# Side-chain changes in a minibinder against TusC

A protein surface that mixes apolar and charged groups poses a chemical dilemma: covering it frees ordered water, but stripping water from a charge is costly. The largely helical site examined here, on the sulfurtransferase complex subunit TusC from Gammaproteobacteria, was such a surface. All structures and binding effects below were computed, and only experiment could confirm them.

Target sequence: MKSFLFVMQIDAYDGLKIQEVLDQVLITAAFDQQVSLLLLDDAVYHLLKNQGSGLVGSKDISAIYRSLQIYDIEQIYVEQESLSQRGLNQEQLLIPVTLLSRQKVATTLNSFDHILSA

Starting 93-residue minibinder: SREYREIILELAEVVDEEVSSKEARKALREVVKAIFKGSSEEVIRETVEKNRKAFKDKLFREKIVEALKRLAEKGFSDSVKRVLKVVQESENQ

Structure prediction before any mutation:
Amino acid sequence: MKSFLFVMQIDAYDGLKIQEVLDQVLITAAFDQQVSLLLLDDAVYHLLKNQGSGLVGSKDISAIYRSLQIYDIEQIYVEQESLSQRGLNQEQLLIPVTLLSRQKVATTLNSFDHILSA
Amino acid sequence: SREYREIILELAEVVDEEVSSKEARKALREVVKAIFKGSSEEVIRETVEKNRKAFKDKLFREKIVEALKRLAEKGFSDSVKRVLKVVQESENQ
Repeated sequence: MKSFLFVMQIDAYDGLKIQEVLDQVLITAAFDQQVSLLLLDDAVYHLLKNQGSGLVGSKDISAIYRSLQIYDIEQIYVEQESLSQRGLNQEQLLIPVTLLSRQKVATTLNSFDHILSA
Repeated sequence: SREYREIILELAEVVDEEVSSKEARKALREVVKAIFKGSSEEVIRETVEKNRKAFKDKLFREKIVEALKRLAEKGFSDSVKRVLKVVQESENQ
């Protein structure tokens, strides 16, 4: 069993690209690999509770994150500074996450067998 | 691929507040894996038997059969149709 960390830095304008990355995440987890996520920079916006949407794209992203929990992807890291610099806090997020300080990000990355960046 | 994403998401809808047991989630994951691996009917029957507690739950079975039917109608892989066939056959046991 190999551990995979998917690093997500995609801003709001790359919605199609984020779906492609999440597709890879779901497939990797479905084949019994350990999968974790790390959200940095503008990627944190994709986790907000109040994105104000009945849009089809917003519904798809929410369904994907709910599916992560069903497929045992429970290690979702968010860089603390990415939230604070944007005036956000953990309570605003759709799902429970593990906050990492920026200084711990490199150590966390090095603990995985495979690192995939979007 | 888009096909894999649609299979994963459609089957994830089987699990909700009414169908939320540990057994249901385990059975669901094993069905998804069987589809992705292209498992034989024999392996699928073994999967259903190992997860007999989940498949005896009428609501779980109804929801997974409906999800598999919707996926089969989309013309996805023969693996979906194979799993659907085996699950439906197990109803009569």

The starting design could not be placed reliably on TusC. Each candidate was made from the best design so far, called the reference, and compared with it. Changes always refer to binder residues.

## 1. p.Val32Ile

Val32, in helix 2, had no assignable target partner. With p.Val32Ile, the complex was predicted to be less stable, and valine was kept. The binding mode remained undefined, so no contact could explain the decline.

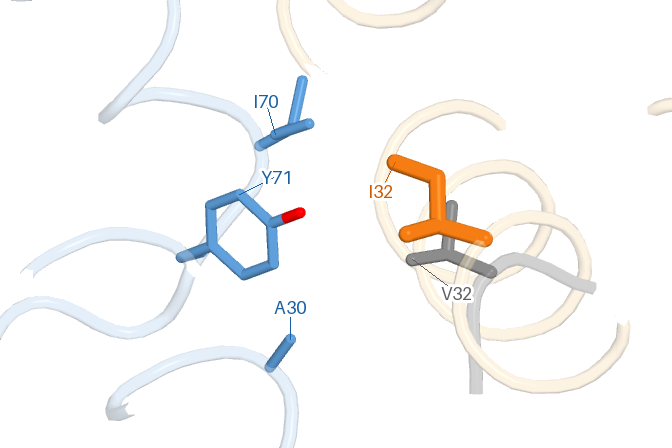
The p.Val32Ile change near target Ala30, Ile70 and Tyr71, with old side chains gray, new ones orange and target residues blue. Dashes in these pictures mark polar contacts in a single prediction; the text goes by what most predictions agree on, which may be fewer bonds.

## 2. p.Glu13Val/p.Arg29Ile

Glu13 in helix 1 and Arg29 in helix 2, neither with known partners, became branched apolar residues. The variant's predicted binding underperformed the reference, and it was discarded. Its placement was too uncertain to suggest why.

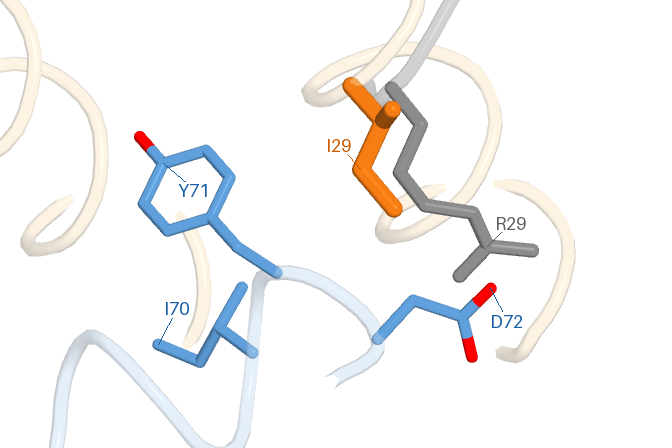
The p.Arg29Ile change near target Ile70, Tyr71 and Asp72.

## 3. p.Lys37Val

Lys37, in helix 2, likewise had no established contact. For p.Lys37Val, the computed reading was probably no real difference in affinity. No reliable complex emerged, and the starting design remained the reference.

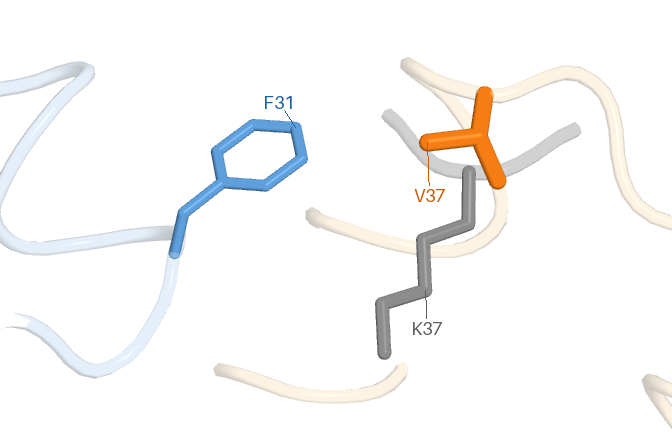
The p.Lys37Val change near target Phe31.

## 4. p.Glu30Lys/p.Lys33Gln

Glu30 and Lys33, a turn apart in helix 2, had no defined partners. Once the binder acquired p.Glu30Lys/p.Lys33Gln, the complex was predicted to be far more stable, and this candidate became the reference.

A credible binding mode appeared. Lys30 formed a salt bridge with target Asp32, while Gln33 lay against target Phe31 and hydrogen-bonded to Asp32 and the Ala30 backbone. Reversing the charge at position 30 plausibly turned repulsion into attraction, although neither change was tested alone.

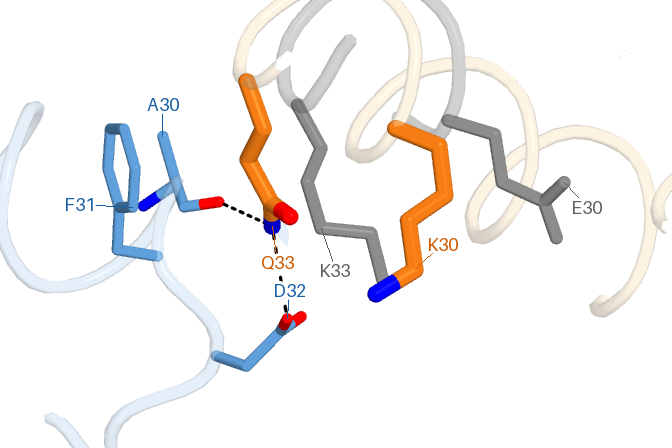
The p.Glu30Lys/p.Lys33Gln changes with target Ala30, Phe31 and Asp32.

## 5. p.Arg25Trp

Arg25, in helix 2, formed a salt bridge with target Asp72. Modelled binding of p.Arg25Trp fell far short of the reference, and arginine stayed. The binder could no longer be placed reliably, perhaps because a bulky, neutral indole could not replace the ion pair.

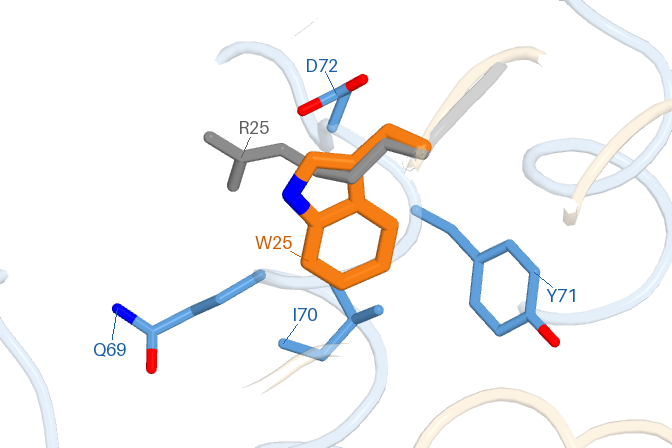
The p.Arg25Trp variant laid onto the earlier design's pose, near target Gln69, Ile70, Tyr71 and Asp72.

## 6. p.Leu11Phe/p.Arg29Val/p.Lys30Gly

Leu11, in helix 1, grazed target Tyr71. Arg29 rested on that ring and paired with target Asp32 and Asp72, while Lys30 also paired with Asp32. The prediction for the triple change was a large loss in affinity, and it was rejected.

The binding mode dissolved. Removing both cations was a likely cause, though glycine may also have weakened the helix and phenylalanine's share was unknown.

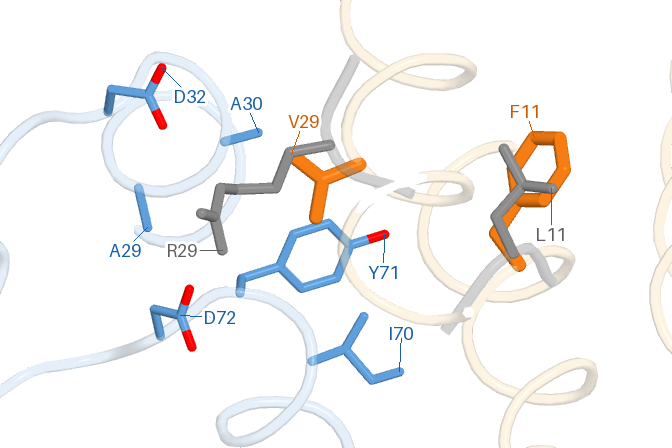
The p.Leu11Phe and p.Arg29Val changes near target Ala30, Asp32, Tyr71 and Asp72.

## 7. p.Leu28Met

Leu28, in helix 2, leaned on target Tyr71. With p.Leu28Met, the complex was expected to be about as stable as before, so the reference stood. Methionine kept the contact, suggesting that either apolar side chain served.

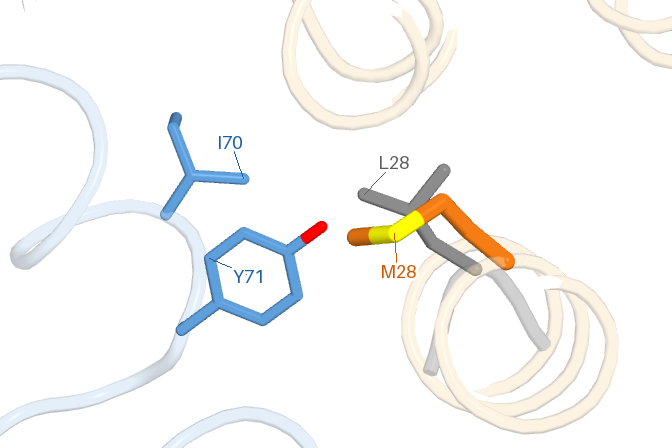
The p.Leu28Met change beside target Ile70 and Tyr71.

## 8. p.Leu9Ile/p.Val32Met

Leu9, in helix 1, sat against target Leu26, Ala63 and Ile64, and Val32 against target Tyr71. The variant's predicted binding greatly underperformed the reference, and it was dropped. No dependable arrangement remained. Both positions stayed apolar, so shape probably mattered, whether isoleucine's branching near the backbone or methionine's length.

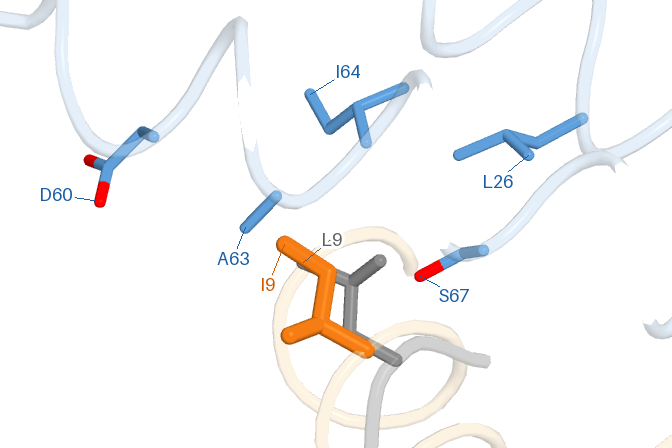
The p.Leu9Ile change near target Leu26, Ala63 and Ile64.

## 9. p.Tyr4Lys/p.Ile8Leu/p.Leu28Met

In helix 1, Tyr4 contacted target Ile27, while Ile8 met target Leu26, Ile27 and Tyr71 and hydrogen-bonded to Tyr71 through its backbone. Leu28 also touched Tyr71. The computed reading was a probable gain in affinity, and all three changes were carried forward.

Lys4 only brushed Ile27, while Leu8 and Met28 preserved their predecessors' contacts. Binder Arg29 reached target Ala30, and binder Val32 drew back from Tyr71. Since Met28 alone had been neutral, the helix 1 changes seemed the likelier source, though the contacts offered no clear explanation.

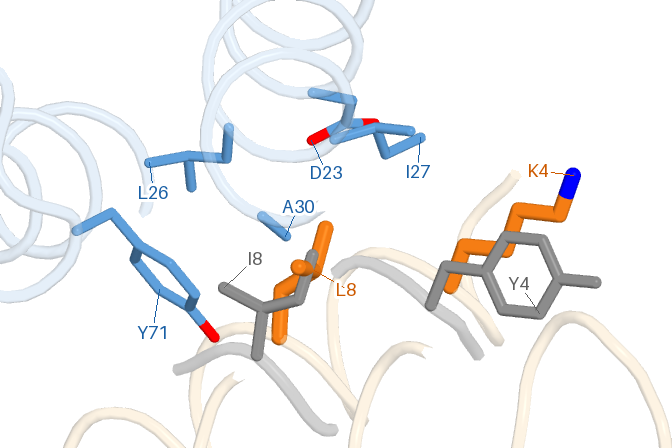
The p.Tyr4Lys and p.Ile8Leu changes near target Asp23, Leu26, Ile27 and Tyr71.

## 10. p.Leu8Phe/p.Lys30Phe

Leu8 lay among target Leu26, Ile27 and Tyr71, and Lys30 paired with target Asp32. With phenylalanine at both positions, the complex was predicted to be far less stable, and neither was retained.

Phe8 kept leucine's contacts, but Phe30 found no lasting partner. Binder Arg29 left target Ala30 and Tyr71, although binder Val32 regained the ring. The missing salt bridge was the most visible suspect, but crowding at position 8 could not be excluded.

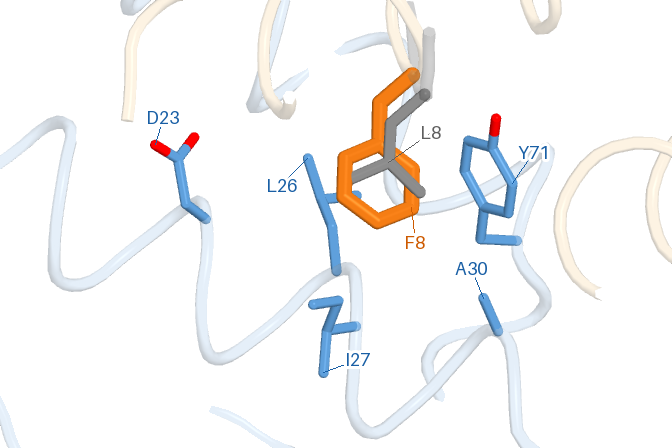
The p.Leu8Phe change near target Leu26, Ile27 and Tyr71.

## 11. p.Arg25Met

Arg25 now hydrogen-bonded to the backbone of target Gln69 as well as pairing with Asp72. Predicted binding of p.Arg25Met trailed the reference, which was kept.

Met25 offered only apolar contact with target Ile70, and binder Arg29 lost its hold on target Ala30 and Asp72. As with tryptophan, a neutral side chain apparently could not replace the guanidinium group.

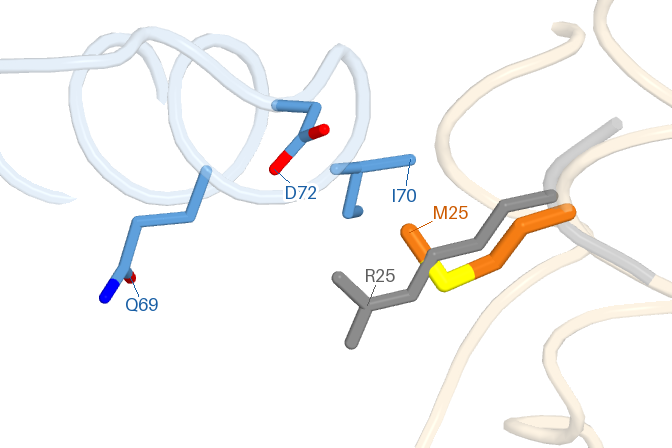
The p.Arg25Met change with target Gln69, Ile70 and Asp72.

## 12. p.Arg5Gln

Arg5, in helix 1, lay along target Gln19 and Asp23, hydrogen-bonding to the former and forming a salt bridge with the latter. For p.Arg5Gln, the model indicated a probable loss in affinity, so arginine remained.

Gln5 and the backbone of binder Ser1 hydrogen-bonded to Asp23, but these neutral interactions seemingly could not match arginine's charge and reach.

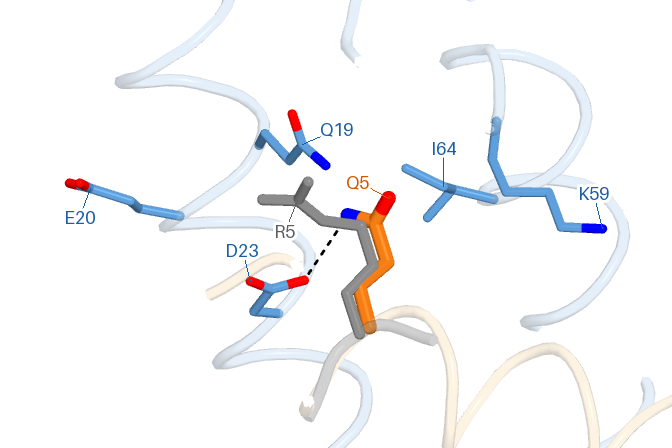
The p.Arg5Gln change near target Gln19 and Asp23.

## 13. p.Val32Ile

Val32 by now only skimmed target Ala30 and Tyr71. Given p.Val32Ile, the complex was predicted to be more stable, and this became the reference.

Ile32 settled against Tyr71 and binder Met28 reached target Ile70, while binder Ala12 and Arg29 lost contact with Ile70 and Tyr71, respectively. The added methylene probably filled a small gap. The same change had fared worse in candidate 1, when there was no defined interface to refine.

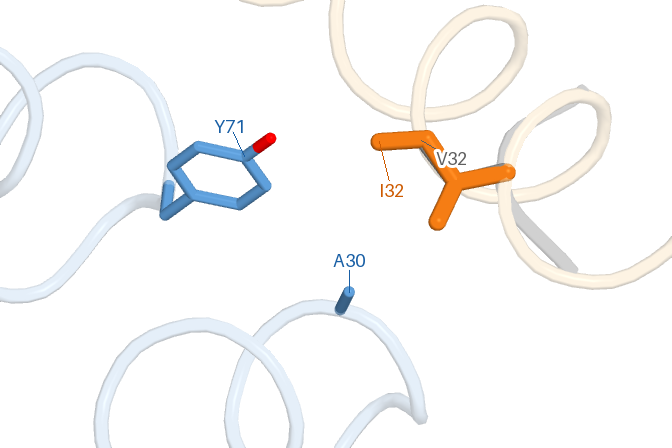
The p.Val32Ile change beside target Ala30 and Tyr71.

## 14. p.Leu9Lys/p.Ala12Arg

In helix 1, Leu9 contacted target Ala63 and Ile64, and Ala12 contacted target Tyr71. The variant's computed binding fell far below the reference, and it was set aside. No trustworthy placement survived, plausibly because long, charged side chains were forced against apolar surface.

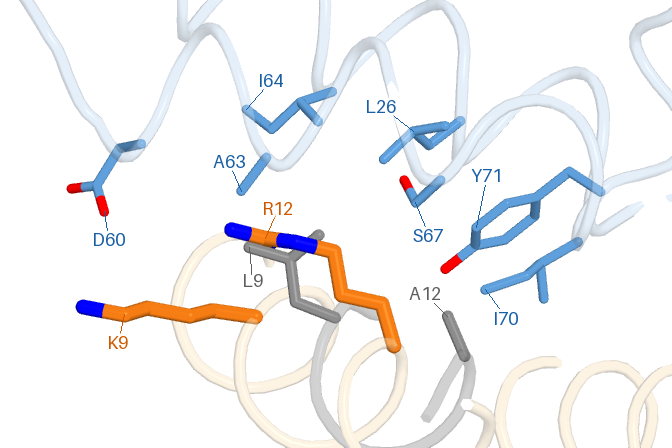
The p.Leu9Lys/p.Ala12Arg changes near target Ala63, Ile64, Ile70 and Tyr71.

## 15. p.Asp16Lys/p.Glu18Ala

Asp16 and Glu18, in helix 1, made no persistent target contact. The prediction for p.Asp16Lys/p.Glu18Ala was a probable gain in affinity, and both were adopted.

Lys16 hydrogen-bonded to the backbone of target Arg66 and lay across Ile70, whereas Ala18 remained unengaged. Binder Ala12 shifted from target Tyr71 to Ile70, which binder Arg25 also reached, and binder Ile32 met target Ala30. Lysine's reach may explain the gain, but so might removing two negative charges near an acidic site.

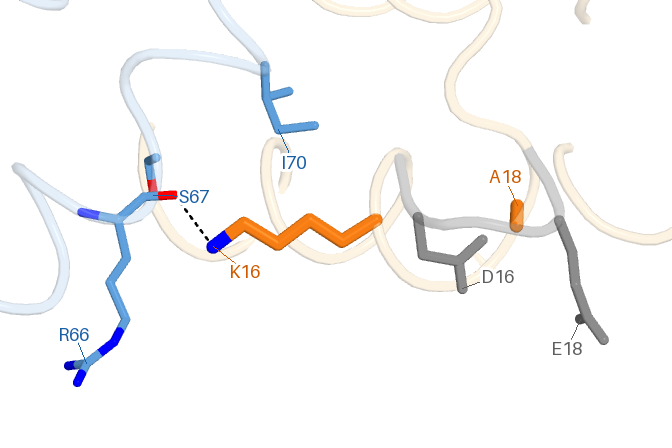
The p.Asp16Lys/p.Glu18Ala changes, with target Arg66, Ser67 and Ile70.

## 16. p.Arg5Lys/p.Leu8Gln/p.Ala12Leu

Arg5 now paired with target Asp23 and Asp60 while contacting Gln19 and Ile64. Leu8 met target Leu26, Ile27 and Tyr71, and Ala12 met target Ile70. With all three replaced, the complex was predicted to be far less stable, and the reference was unchanged.

The binding mode became indeterminate. Lysine's fewer hydrogen-bond donors, a buried glutamine amide or crowding at position 12 could each have contributed.

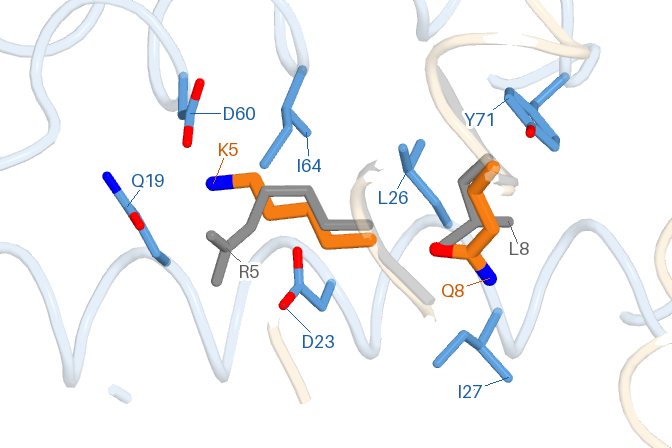
The p.Arg5Lys and p.Leu8Gln changes laid onto the earlier design's pose, near target Asp23, Leu26, Ile27, Asp60 and Tyr71.

## 17. p.Leu8Trp

Leu8 occupied the patch formed by target Leu26, Ile27 and Tyr71. Modelled binding of p.Leu8Trp greatly underperformed the reference, so leucine stayed.

Trp8 kept Leu26 and Tyr71, reached target Ala30 and hydrogen-bonded to target Ser67, but lost Ile27. The backbone hydrogen bond to Tyr71 passed to binder Ala12, which also met the ring, and binder Lys4 moved onto Ile27. Binder Arg5 lost target Asp60 and its hydrogen bond to Gln19. The indole probably displaced helix 1, costing more than its new contacts returned.

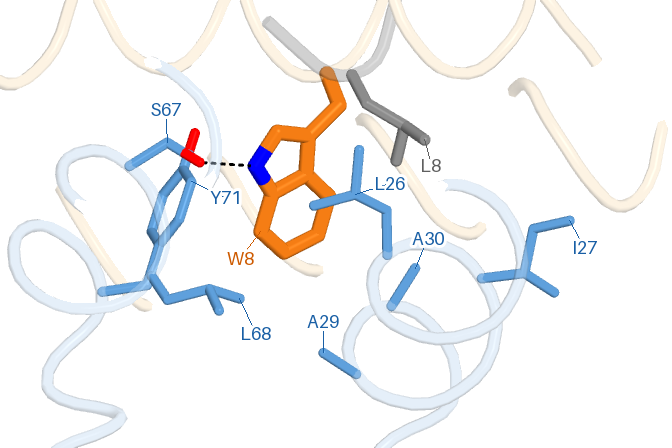
The p.Leu8Trp change among target Leu26, Ile27, Ala30, Ser67 and Tyr71.

## 18. p.Lys4Pro/p.Arg29Asp

Lys4 lightly touched target Ile27, while Arg29 contacted target Ala30 and bridged Asp32 and Asp72. The computed reading was a large loss in affinity, and the pair was rejected. No reliable complex remained. Asp29 would presumably repel both target carboxylates, and proline may also have disturbed helix 1.

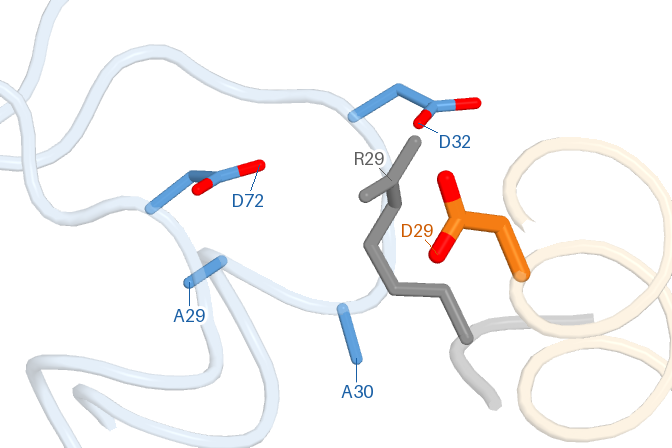
The p.Arg29Asp change near target Ala30, Asp32 and Asp72.

## 19. p.Ser1Gly/p.Arg29Gln

Ser1, in the terminal loop, grazed target Asp23, and Arg29 again linked target Asp32 and Asp72. With p.Ser1Gly/p.Arg29Gln, the complex was predicted to be less stable, and neither change was kept.

Gly1 behaved like serine. Gln29 retained target Ala30 and hydrogen-bonded to Asp72, but the salt bridges vanished, which probably explained the decline. Binder Arg25 also lost its bond to target Gln69, and binder Ile32 left Ala30.

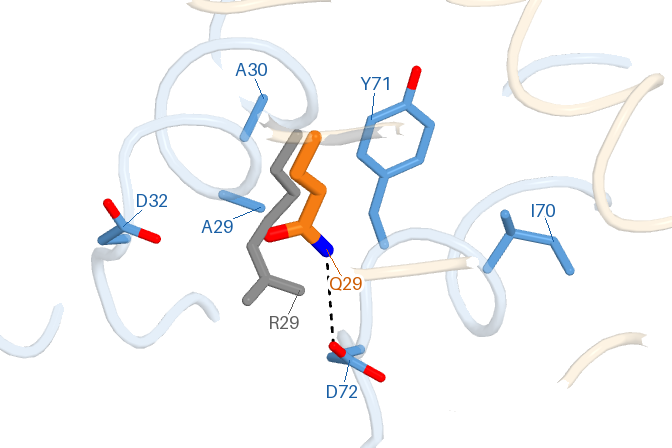
The p.Arg29Gln change near target Ala30, Asp32 and Asp72.

## The final design and the requirements of the site

The best design was candidate 15, carrying p.Tyr4Lys/p.Ile8Leu/p.Asp16Lys/p.Glu18Ala/p.Leu28Met/p.Glu30Lys/p.Val32Ile/p.Lys33Gln. Its interface was modelled with confidence, and its predicted binding far exceeded that of the starting design.

Final sequence: SREKREILLELAEVVKEAVSSKEARKAMRKVIQAIFKGSSEEVIRETVEKNRKAFKDKLFREKIVEALKRLAEKGFSDSVKRVLKVVQESENQ

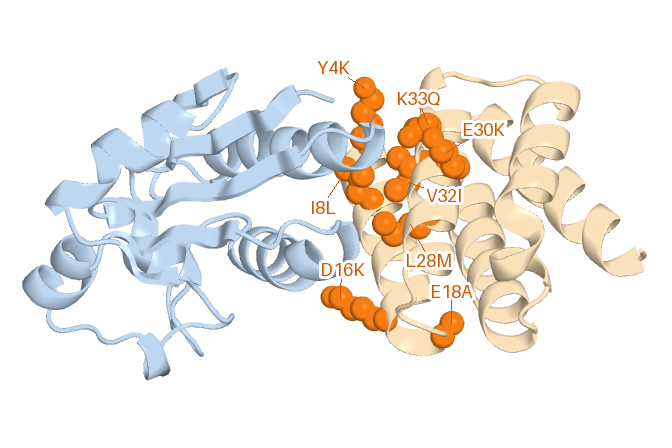
The final complex, with the target pale blue, the binder pale orange and side chains that differ from the start as orange spheres.

The predictions favored a closely fitted apolar center. Binder Leu8 and Leu9 covered target Leu26, Ile27, Ala63 and Ile64, while binder Ala12, Val15, Met28 and Ile32 gathered around target Ile70 and Tyr71. Binder Phe36 and Lys37 met target Phe31, though they were not varied within a defined interface.

Around this center, the predictions favored cations facing the target's aspartates: Arg5 for Asp23 and Asp60, Arg25 for Asp72, Arg29 for Asp32 and Asp72, and Lys30 for Asp32. Binder Gln33 and Lys16 supplied donors long enough to reach the target backbone.

They disfavored removing those cations, placing tryptophan at position 8, and departing from leucine at 9 or alanine at 12. The evidence at positions 9, 12, 29 and 30 came only from combined changes and was correspondingly less certain.